Researcher: The target is human lysosomal thioesterase PPT2: SYKPVIVVHGLFDSSYSFRHLLEYINETHPGTVVTVLDLFDGRESLRPLWEQVQGFREAVVPIMAKAPQGVHLICYSQGGLVCRALLSVMDDHNVDSFISLSSPQMGQYGDTDYLKWLFPTSMRSNLYRICYSPWGQEFSICNYWHDPHHDDLYLNASSFLALINGERDHPNATVWRKNFLRVGHLVLIGGPDDGVITPWQSSFFGFYDANETVLEMEEQLVYLRDSFGLKTLLARGAIVRCPMAGISHTAWHSNRTLYETCIEPWLS
The starting antibody Fv is: VH: QVQLVQSGAEVKKPGSSVKVSCKASGGTFSNYAISWVRQAPGQGLEYLGYIIPEYGTANYNEKFKGRVTITADKSTSTAYMELSSLRSEDTAVYYCARGSKYFDWTPYYMDVWGQGTMVTVSS VL: DVVMTQSPLSLPVTLGQPASISCRSSQSLVHSDGNTYLYWFQQRPGQSPRRLIYKVSNRDSGVPDRFSGSGSGTDFTLKISRVEAEDVGVYYCMQGTYWPPTFGQGTKLEIK

Backbone model:
């Protein structure tokens, strides 16, 4: 039998969005128990990410307890950051494959319709004034906003991303790294036609330098210092990169070619 | 400087398959997208699909879905395009092209092109 | 698919005179990252395509400065300030903002 699968949705999202993914799993892995967590739906997805991590932790504990041989996580968009934080704070997780489906793992620096709706007079060049304030950090979007032109503000103000990346000192950093390293595989999925995640390479732990040149994962300080275990995972052969062009942000969980190429092989 | 050298011309019957190779030399291969584009006689350019050899990921223009398969062999720095169920309208020059270098993973740059492979489909 | 429309399709030019080729897309080519992924290719008779211009206006290495690209949104132009004999061939625009990449019909440049 196959390991259970837990699905964590993204910003302004709900469990219905994954109906096609569920169909694909049923076709290729019949009998697999799939749970799409129905927490922090819609506007609730704007709550601070640490609050979301706590809620999702409570939901996954009984599922993991019933599956001593392990589970898989499929985590979409903002949900991939929730899942990474879960793997860091849970010293008893039993996750084999962590499948990160177009998630802004190194942050976001792009104008989107959602940001225009929420902050209509702001642009990516000045959104740091809102996001790097205590008020701004109460919104999930700002918890992973990463302005490459205001790195000092990011490092000081980020209540979430700078902490889980080990970019700011934290007493639990060593324990978080140890917990995250218990994962069997880290599967990174994304591509240039996403249209929302900016830079799209954030899904692969790439990100802008101060000149907006994208540096890949292996060039990032967090990788070089092995702050939360990326270098260790890569050395084990545990990181799978599955870039795919031609898929928009809302289509990652409804594209059969993407599923067969990037997800299906990791659902043992 | 990198060069892409393609396999020789082919003559095929309708309903058969063709497999065209594209070998890279003089530069890096595996961490670049390798795209395939064709040009029917006297016609314009048409994008078929790509592969990124390092990751084994490929995607195809929907127009050719089910008939085209793009693969790569990292050890020989060679990409392959196979087109099945050939029709007379598949008669064309088939080109491979290399995508972006600077961790852009996009197949769209196509800054280095192979010499082309003529595939003729006739009975 | 994004439709790319070139004009003119045939362009006879006297040596030393300027030439201009227009390319229009069926939708904006501005990507969410702020870049516009519009390319120009040249195909000389009997040869493979060669990239001239990437991201609207950036010339590739080895491309003469008489070639320039401009435009924004949906309207783009390739200009040759003084046409030389070696410029004979077919010119294609291509968009790479949306999957799949799509090409214009081509503009055949000939010396009159």
């Amino acid at each position: 039998s196959y390991k259970p699968v837990i699905v964590v949705h993204g910003l302004f999202d709900s469990s219905y969005s994954f109906r096609h993914l569920l169909e694909y799993i049923n076709e290729t892995h019949p009998g697999t128990v799939v749970t799409v967590l129905d927490l922090f739906d819609g506007r609730e997805s704007l709550r601070p990410l640490w609050e979301q991590v706590q809620g999702f932790r409570e939901a996954v504990v009984p599922i993991m307890a019933k599956a001593p041989q392990g589970v898989h996580l499929i985590c979409y968009s903002q949900g991939g950051l929730v899942c990474r934080a879960l793997l860091s704070v849970m010293d008893d997780h039993n996750v084999d494959s962590f499948i990160s489906l177009s998630s802004p793992q190194m942050g976001q620096y792009g104008d989107t319709d959602y940001l225009k709706w929420l902050f209509p007079t702001s642009m990516r060049s000045n959104l740091y004034r809102i996001c790097y304030s205590p008020w701004g950090q109460e919104f999930s979007i700002c918890n992973y906003w990463h302005d490459p032109h205001h790195d000092d503000l990011y490092l000081n103000a980020s209540s979430f991303l700078a902490l889980i990346n080990g970019e700011r000192d934290h007493p639990n950093a060593t324990v978080w790294r140890k917990n995250f390293l218990r994962v069997g595989h880290l599967v990174l999925i994304g591509g240039p036609d996403d249209g929302v995640i900016t830079p799209w390479q954030s899904s692969f732990f790439g990100f802008y330098d101060a000149n907006e040149t994208v540096l890949e994962m292996e060039e990032q300080l967090v990788y070089l210092r092995d702050s939360f275990g990326l270098k260790t995972l890569l050395a084990r052969g545990a990181i799978v990169r599955c870039p795919m062009a031609g898929i928009s942000h809302t289509a990652w969980h409804s594209n059969r070619t993407l599923y067969e190429t990037c997800i299906e092989p990791w659902l043992s | 400087q990198v060069q892409l050298v393609q396999s020789g011309a082919e003559v095929k019957k309708p309903g058969s398959s063709v497999k065209v190779s594209c070998k890279a030399s003089g530069g890096t291969f595996s961490n670049y997208a390798i795209s395939w584009v064709r040009q029917a006689p006297g016609q314009g350019l048409e994008y078929l699909g790509y592969i990124i050899p390092e990751y084994g990921t490929a995607n195809y223009n929907e127009k050719f879905k089910g008939r085209v398969t793009i693969t790569a062999d990292k050890s020989t720095s060679t990409a392959y395009m196979e087109l099945s169920s050939l029709r007379s309208e598949d008669t064309a020059v088939y080109y491979c092209a290399r995508g972006s270098k600077y961790f852009d993973w996009t197949p769209y740059y196509m800054d280095v092109w192979g010499q082309g492979t003529m595939v003729t489909v006739s009975s | 698919d994004v439709v790319m429309t070139q004009s003119p399709l045939s362009l006879p030019v006297t040596l030393g005179q300027p030439a201009s080729i227009s390319c229009r897309s069926s939708q904006s080519l501005v990507h969410s990252d702020g870049n516009t992924y519009l390319y120009w290719f040249q195909q000389r008779p009997g040869q493979s395509p060669r990239r001239l211009i990437y991201k609207v206006s950036n010339r590739d290495s080895g491309v003469p400065d008489r070639f320039s690209g401009s435009g924004s949104g949906t309207d783009f132009t390739l200009k040759i300030s003084r046409v030389e004999a070696e410029d004979v061939g077919v010119y294609y625009c291509m968009q790479g903002t949306y999957w799949p990449p799509t090409f214009g019909q081509g503009t055949k440049l000939e010396i009159k």
How does it sit?

Modeller: The structures and binding outcomes here are all predictions, with no measurements behind them. Numbering is sequential along each chain; antibody residues are marked heavy or light, and the rest are PPT2's.

Heavy Y50, Y55, T57 and N59, in CDR-H2, follow the target's R241–A245 stretch. In CDR-H3, heavy F103 and W105 cover helical W200, Q201 and F204. Heavy Y108 and light H31 and W99 meet the loop carrying P192 and D193.

Researcher: How does the first round, heavy E54I with A58P, stack up against the start?

Modeller: Far behind in predicted binding. Neither original residue makes much contact, yet the variant has no reliable pose. Proline may distort CDR-H2, but the edits aren't separated.

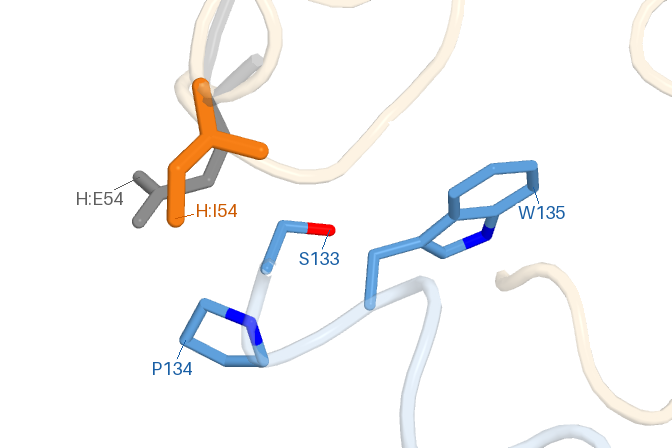
Heavy E54I near target S133, P134 and W135, with the old binder overlaid on the new pose (old side chain gray, new orange, target blue). Here and below, any dashes link polar atoms that lie close in one sampled model; a bond that most other predictions lack is treated as absent in the text.

Researcher: Your verdict on heavy A33Y with W105S: help, hindrance or neither?

Modeller: A predicted help, so this becomes the current lead. Heavy Y33 reaches P192, where alanine had no steady contact, while heavy S105 gives up W200 and F204. The pose shifts and CDR-H2 rearranges its hydrogen bonds, so neither edit earns sole credit.

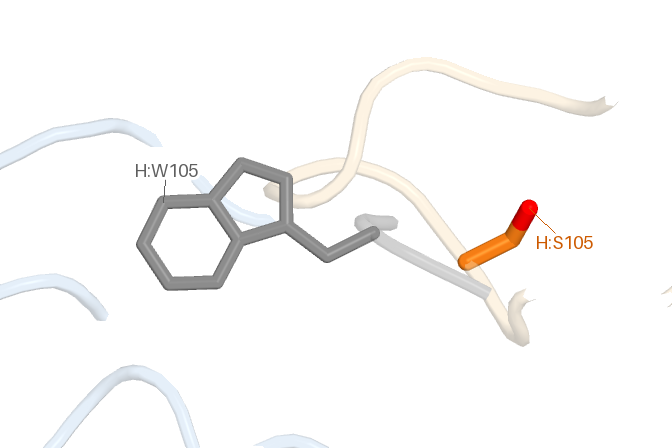
Heavy W105S, with the old binder overlaid and no target residue close enough to draw.

Researcher: Which way does binding move with heavy Y33A, Y102W and D104G?

Modeller: Sharply downward, as modelled. Heavy W102 keeps W200 and adds P243, but heavy A33 loses P192. Heavy D104 only grazed Q201; glycine there may loosen the loop.

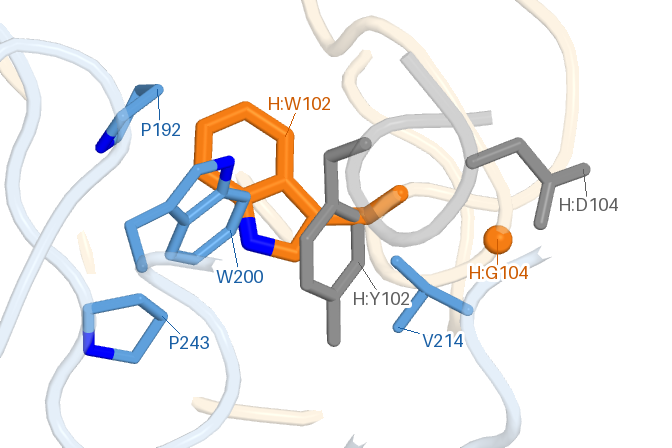
Heavy Y102W and D104G, with target P192, W200, V214 and P243.

Researcher: How do heavy Y33A, Y102W and T106L compare with the current lead?

Modeller: Roughly level in the prediction, so the lead stays. In a shifted pose, heavy W102 spans W200, F204 and P243, and heavy L106 picks up the P192 contact that heavy A33 drops. That compensation, or keeping heavy D104, could explain the difference from the previous round.

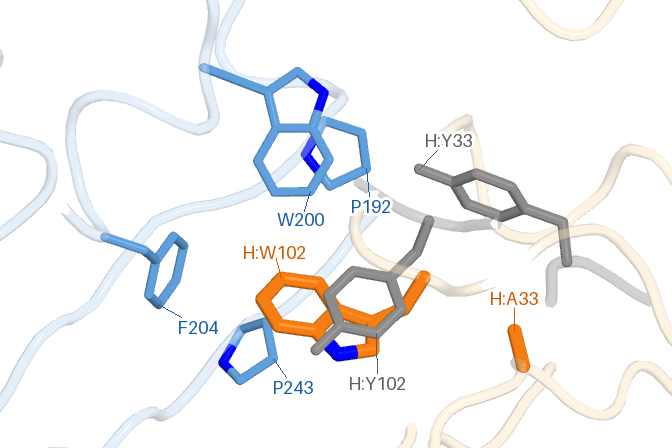
Heavy Y102W and Y33A, with target P192, W200, F204 and P243.

Researcher: Does heavy Y102W with light S32N help or hinder?

Modeller: A large predicted help, and both carry forward. Where tyrosine touched W200, the broader ring of heavy W102 also lies against F204, R241 and P243. Light N32 trades D111 for a hydrogen bond to the G195 backbone and keeps T198. The pose shifts too, and either edit could drive the gain.

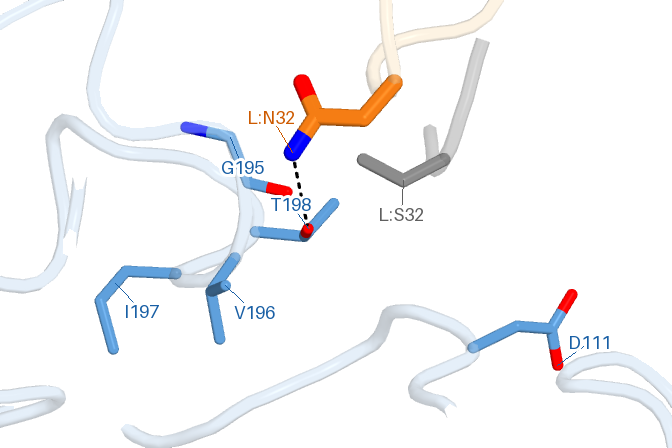
Light S32N, with target D111 and G195 through T198.

Researcher: What direction for heavy Y33A and F103L with light N32S?

Modeller: Steeply downward in computed binding, with no dependable pose. In the lead, heavy Y33 touches A245, light N32 holds G195 and T198, and heavy F103 rests against Q201 and V214 through E216. Leucine may cover that surface poorly, but the blame can't be divided.

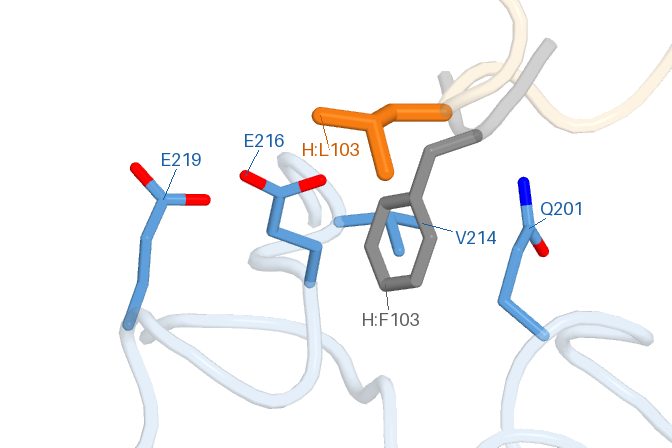
Heavy F103L, old binder overlaid, with target Q201, V214, E216 and E219.

Researcher: Where do light H31R and N32F stand against the current lead?

Modeller: About level, as predicted binding goes, and not kept. Light R31 retains the P192 backbone bond and adds a salt bridge to D193. Light F32 still touches G195 but loses asparagine's hydrogen bonds, so gain and loss may cancel.

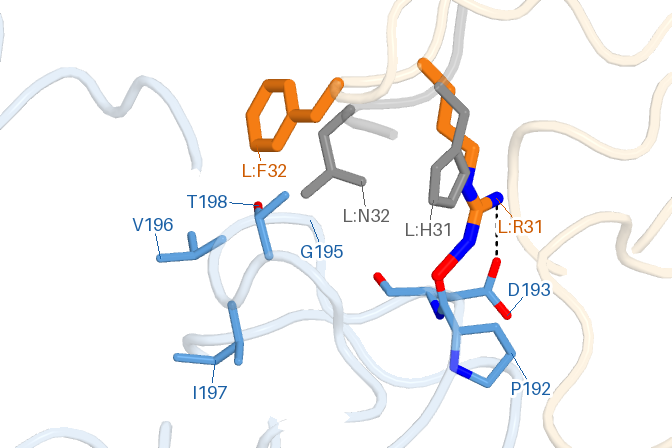
Light N32F and H31R, with target P192, D193, G195 and T198.

Researcher: Is heavy P107A a help or a hindrance?

Modeller: Neither, really, in the prediction. Alanine touches P192, where proline had no steady contact, and its neighbours gain contacts too. These bring no clear benefit, so proline stays.

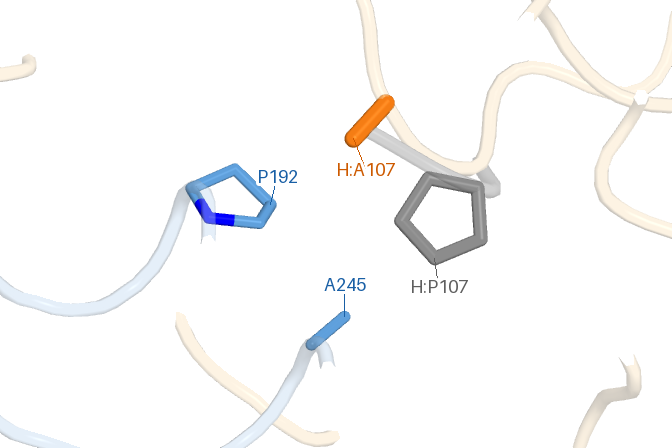
Heavy P107A, with target P192 and A245.

Researcher: Which way for heavy Y108H with light H31V and W99L?

Modeller: Predicted binding falls a long way. Heavy H108 loses the hydrogen bond to D193, and light V31 loses the one to the P192 backbone, while light L99 still meets G246 and adds A245. Losing the polar hold on that loop is a plausible cause.

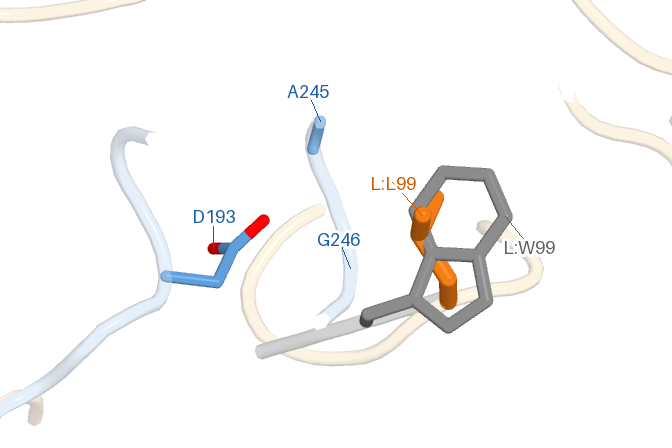
Light W99L, with target D193, A245 and G246.

Researcher: How does heavy Y33A with light N32T stack up?

Modeller: Far behind the current lead, as modelled. Heavy A33 loses A245, light T32 keeps T198 but releases G195, and light H31 loses its P192 bond. Weakening both chains' contacts together may be the cost.

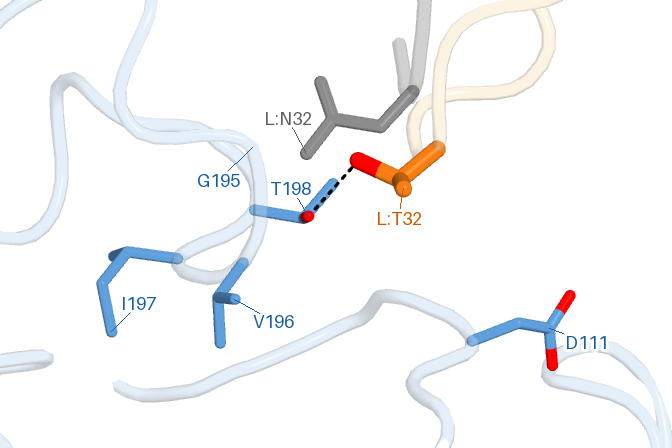
Light N32T, with target D111 and G195 through T198.

Researcher: Your verdict on heavy Y50I?

Modeller: A predicted help, making it the current lead. Isoleucine stays against A245 without tyrosine's hydrogen bond. Heavy N59 gains M244 and a bond to the G246 backbone, though heavy Y33 and light H31 and N32 lose contacts. The smaller side chain perhaps lets CDR-H2 settle better.

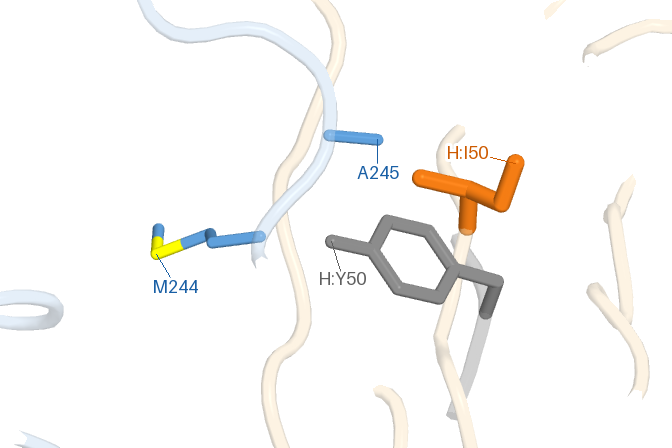
Heavy Y50I, with target M244 and A245.

Researcher: Does heavy D104I move binding either way?

Modeller: No clear change is predicted, so aspartate stays. Both side chains only brush W200 and Q201, and heavy F103 loses some packing without evident cost. The charge seems dispensable here.

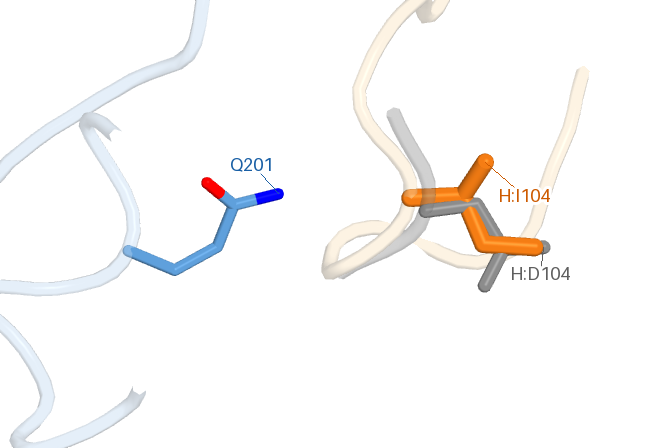
Heavy D104I, with target Q201.

Researcher: How does heavy I50Y with light H31R and N32T compare?

Modeller: Roughly level in computed binding, leaving the lead unchanged. Light R31 pairs with D193, and light T32 lies along G110 through T112 and bonds to T198. Heavy Y50 regains its A245 bond while heavy N59 loses M244 and G246. The light edits may offset the reversion.

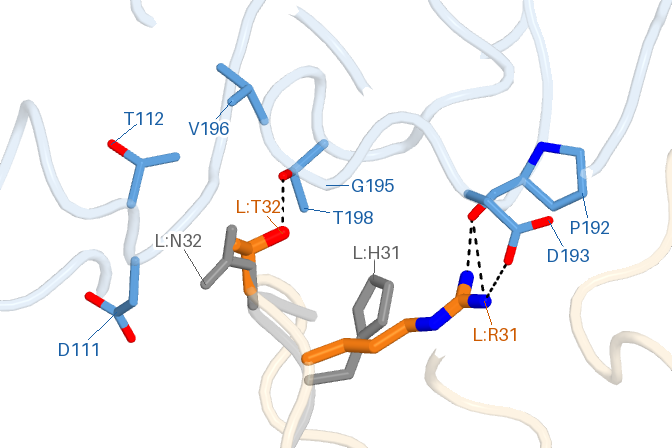
Light N32T and H31R, with target D111, T112, P192, D193 and T198.

Researcher: And heavy I50Y with light H31R and D33R: help or hindrance?

Modeller: A predicted hindrance. Heavy Y50 and light R31 again bond to A245 and D193. Light D33 had a backbone hydrogen bond to R124; arginine reaches T198 and Y208 but puts positive charge beside R124. Repulsion may contribute, alongside lost CDR-H2 contacts.

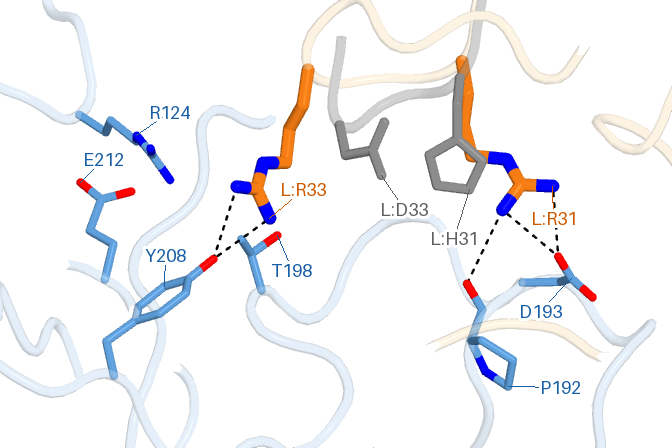
Light D33R and H31R, old binder overlaid, with target R124, P192, D193, T198 and Y208.

Researcher: Which design comes out best?

Modeller: The one with heavy A33Y, Y50I, Y102W and W105S plus light S32N. It has a confidently modelled interface and is predicted to bind far better than the start: VH: QVQLVQSGAEVKKPGSSVKVSCKASGGTFSNYYISWVRQAPGQGLEYLGIIIPEYGTANYNEKFKGRVTITADKSTSTAYMELSSLRSEDTAVYYCARGSKWFDSTPYYMDVWGQGTMVTVSS VL: DVVMTQSPLSLPVTLGQPASISCRSSQSLVHNDGNTYLYWFQQRPGQSPRRLIYKVSNRDSGVPDRFSGSGSGTDFTLKISRVEAEDVGVYYCMQGTYWPPTFGQGTKLEIK

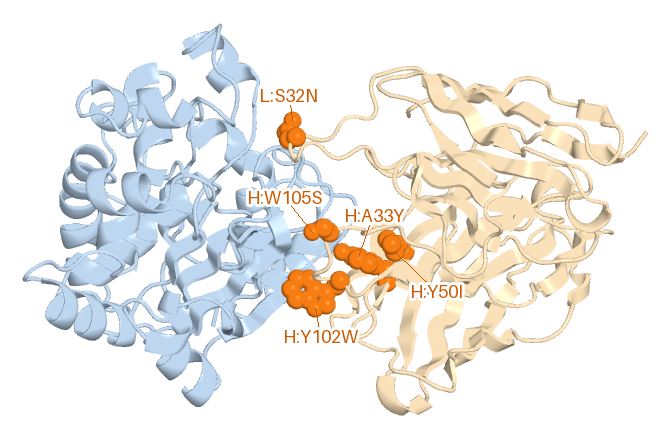
The final complex, target pale blue and binder pale orange, with side chains changed from the start as orange spheres.

Researcher: What does this target want from a binder?

Modeller: The predictions favor large aromatics at heavy 102 and 103, covering W200, F204 and P243, and Q201 and V214 through E216, respectively. Along P243 through G246, they favor a compact hydrophobe at heavy 50, with polar heavy T57 and N59 bonding to the target's backbone. The target's loops suit hydrogen-bonding partners: heavy Y108 for D193, and light N32 for D111 and G195.

They argue against positive charge near R124, stripping the polar contacts to P192 and D193, and introducing proline at heavy 58 or glycine at heavy 104. Heavy Y33 also looks worth keeping, although it ends without a steady contact. All those cautions rest on combined edits, and extra contacts alone don't guarantee better predicted binding.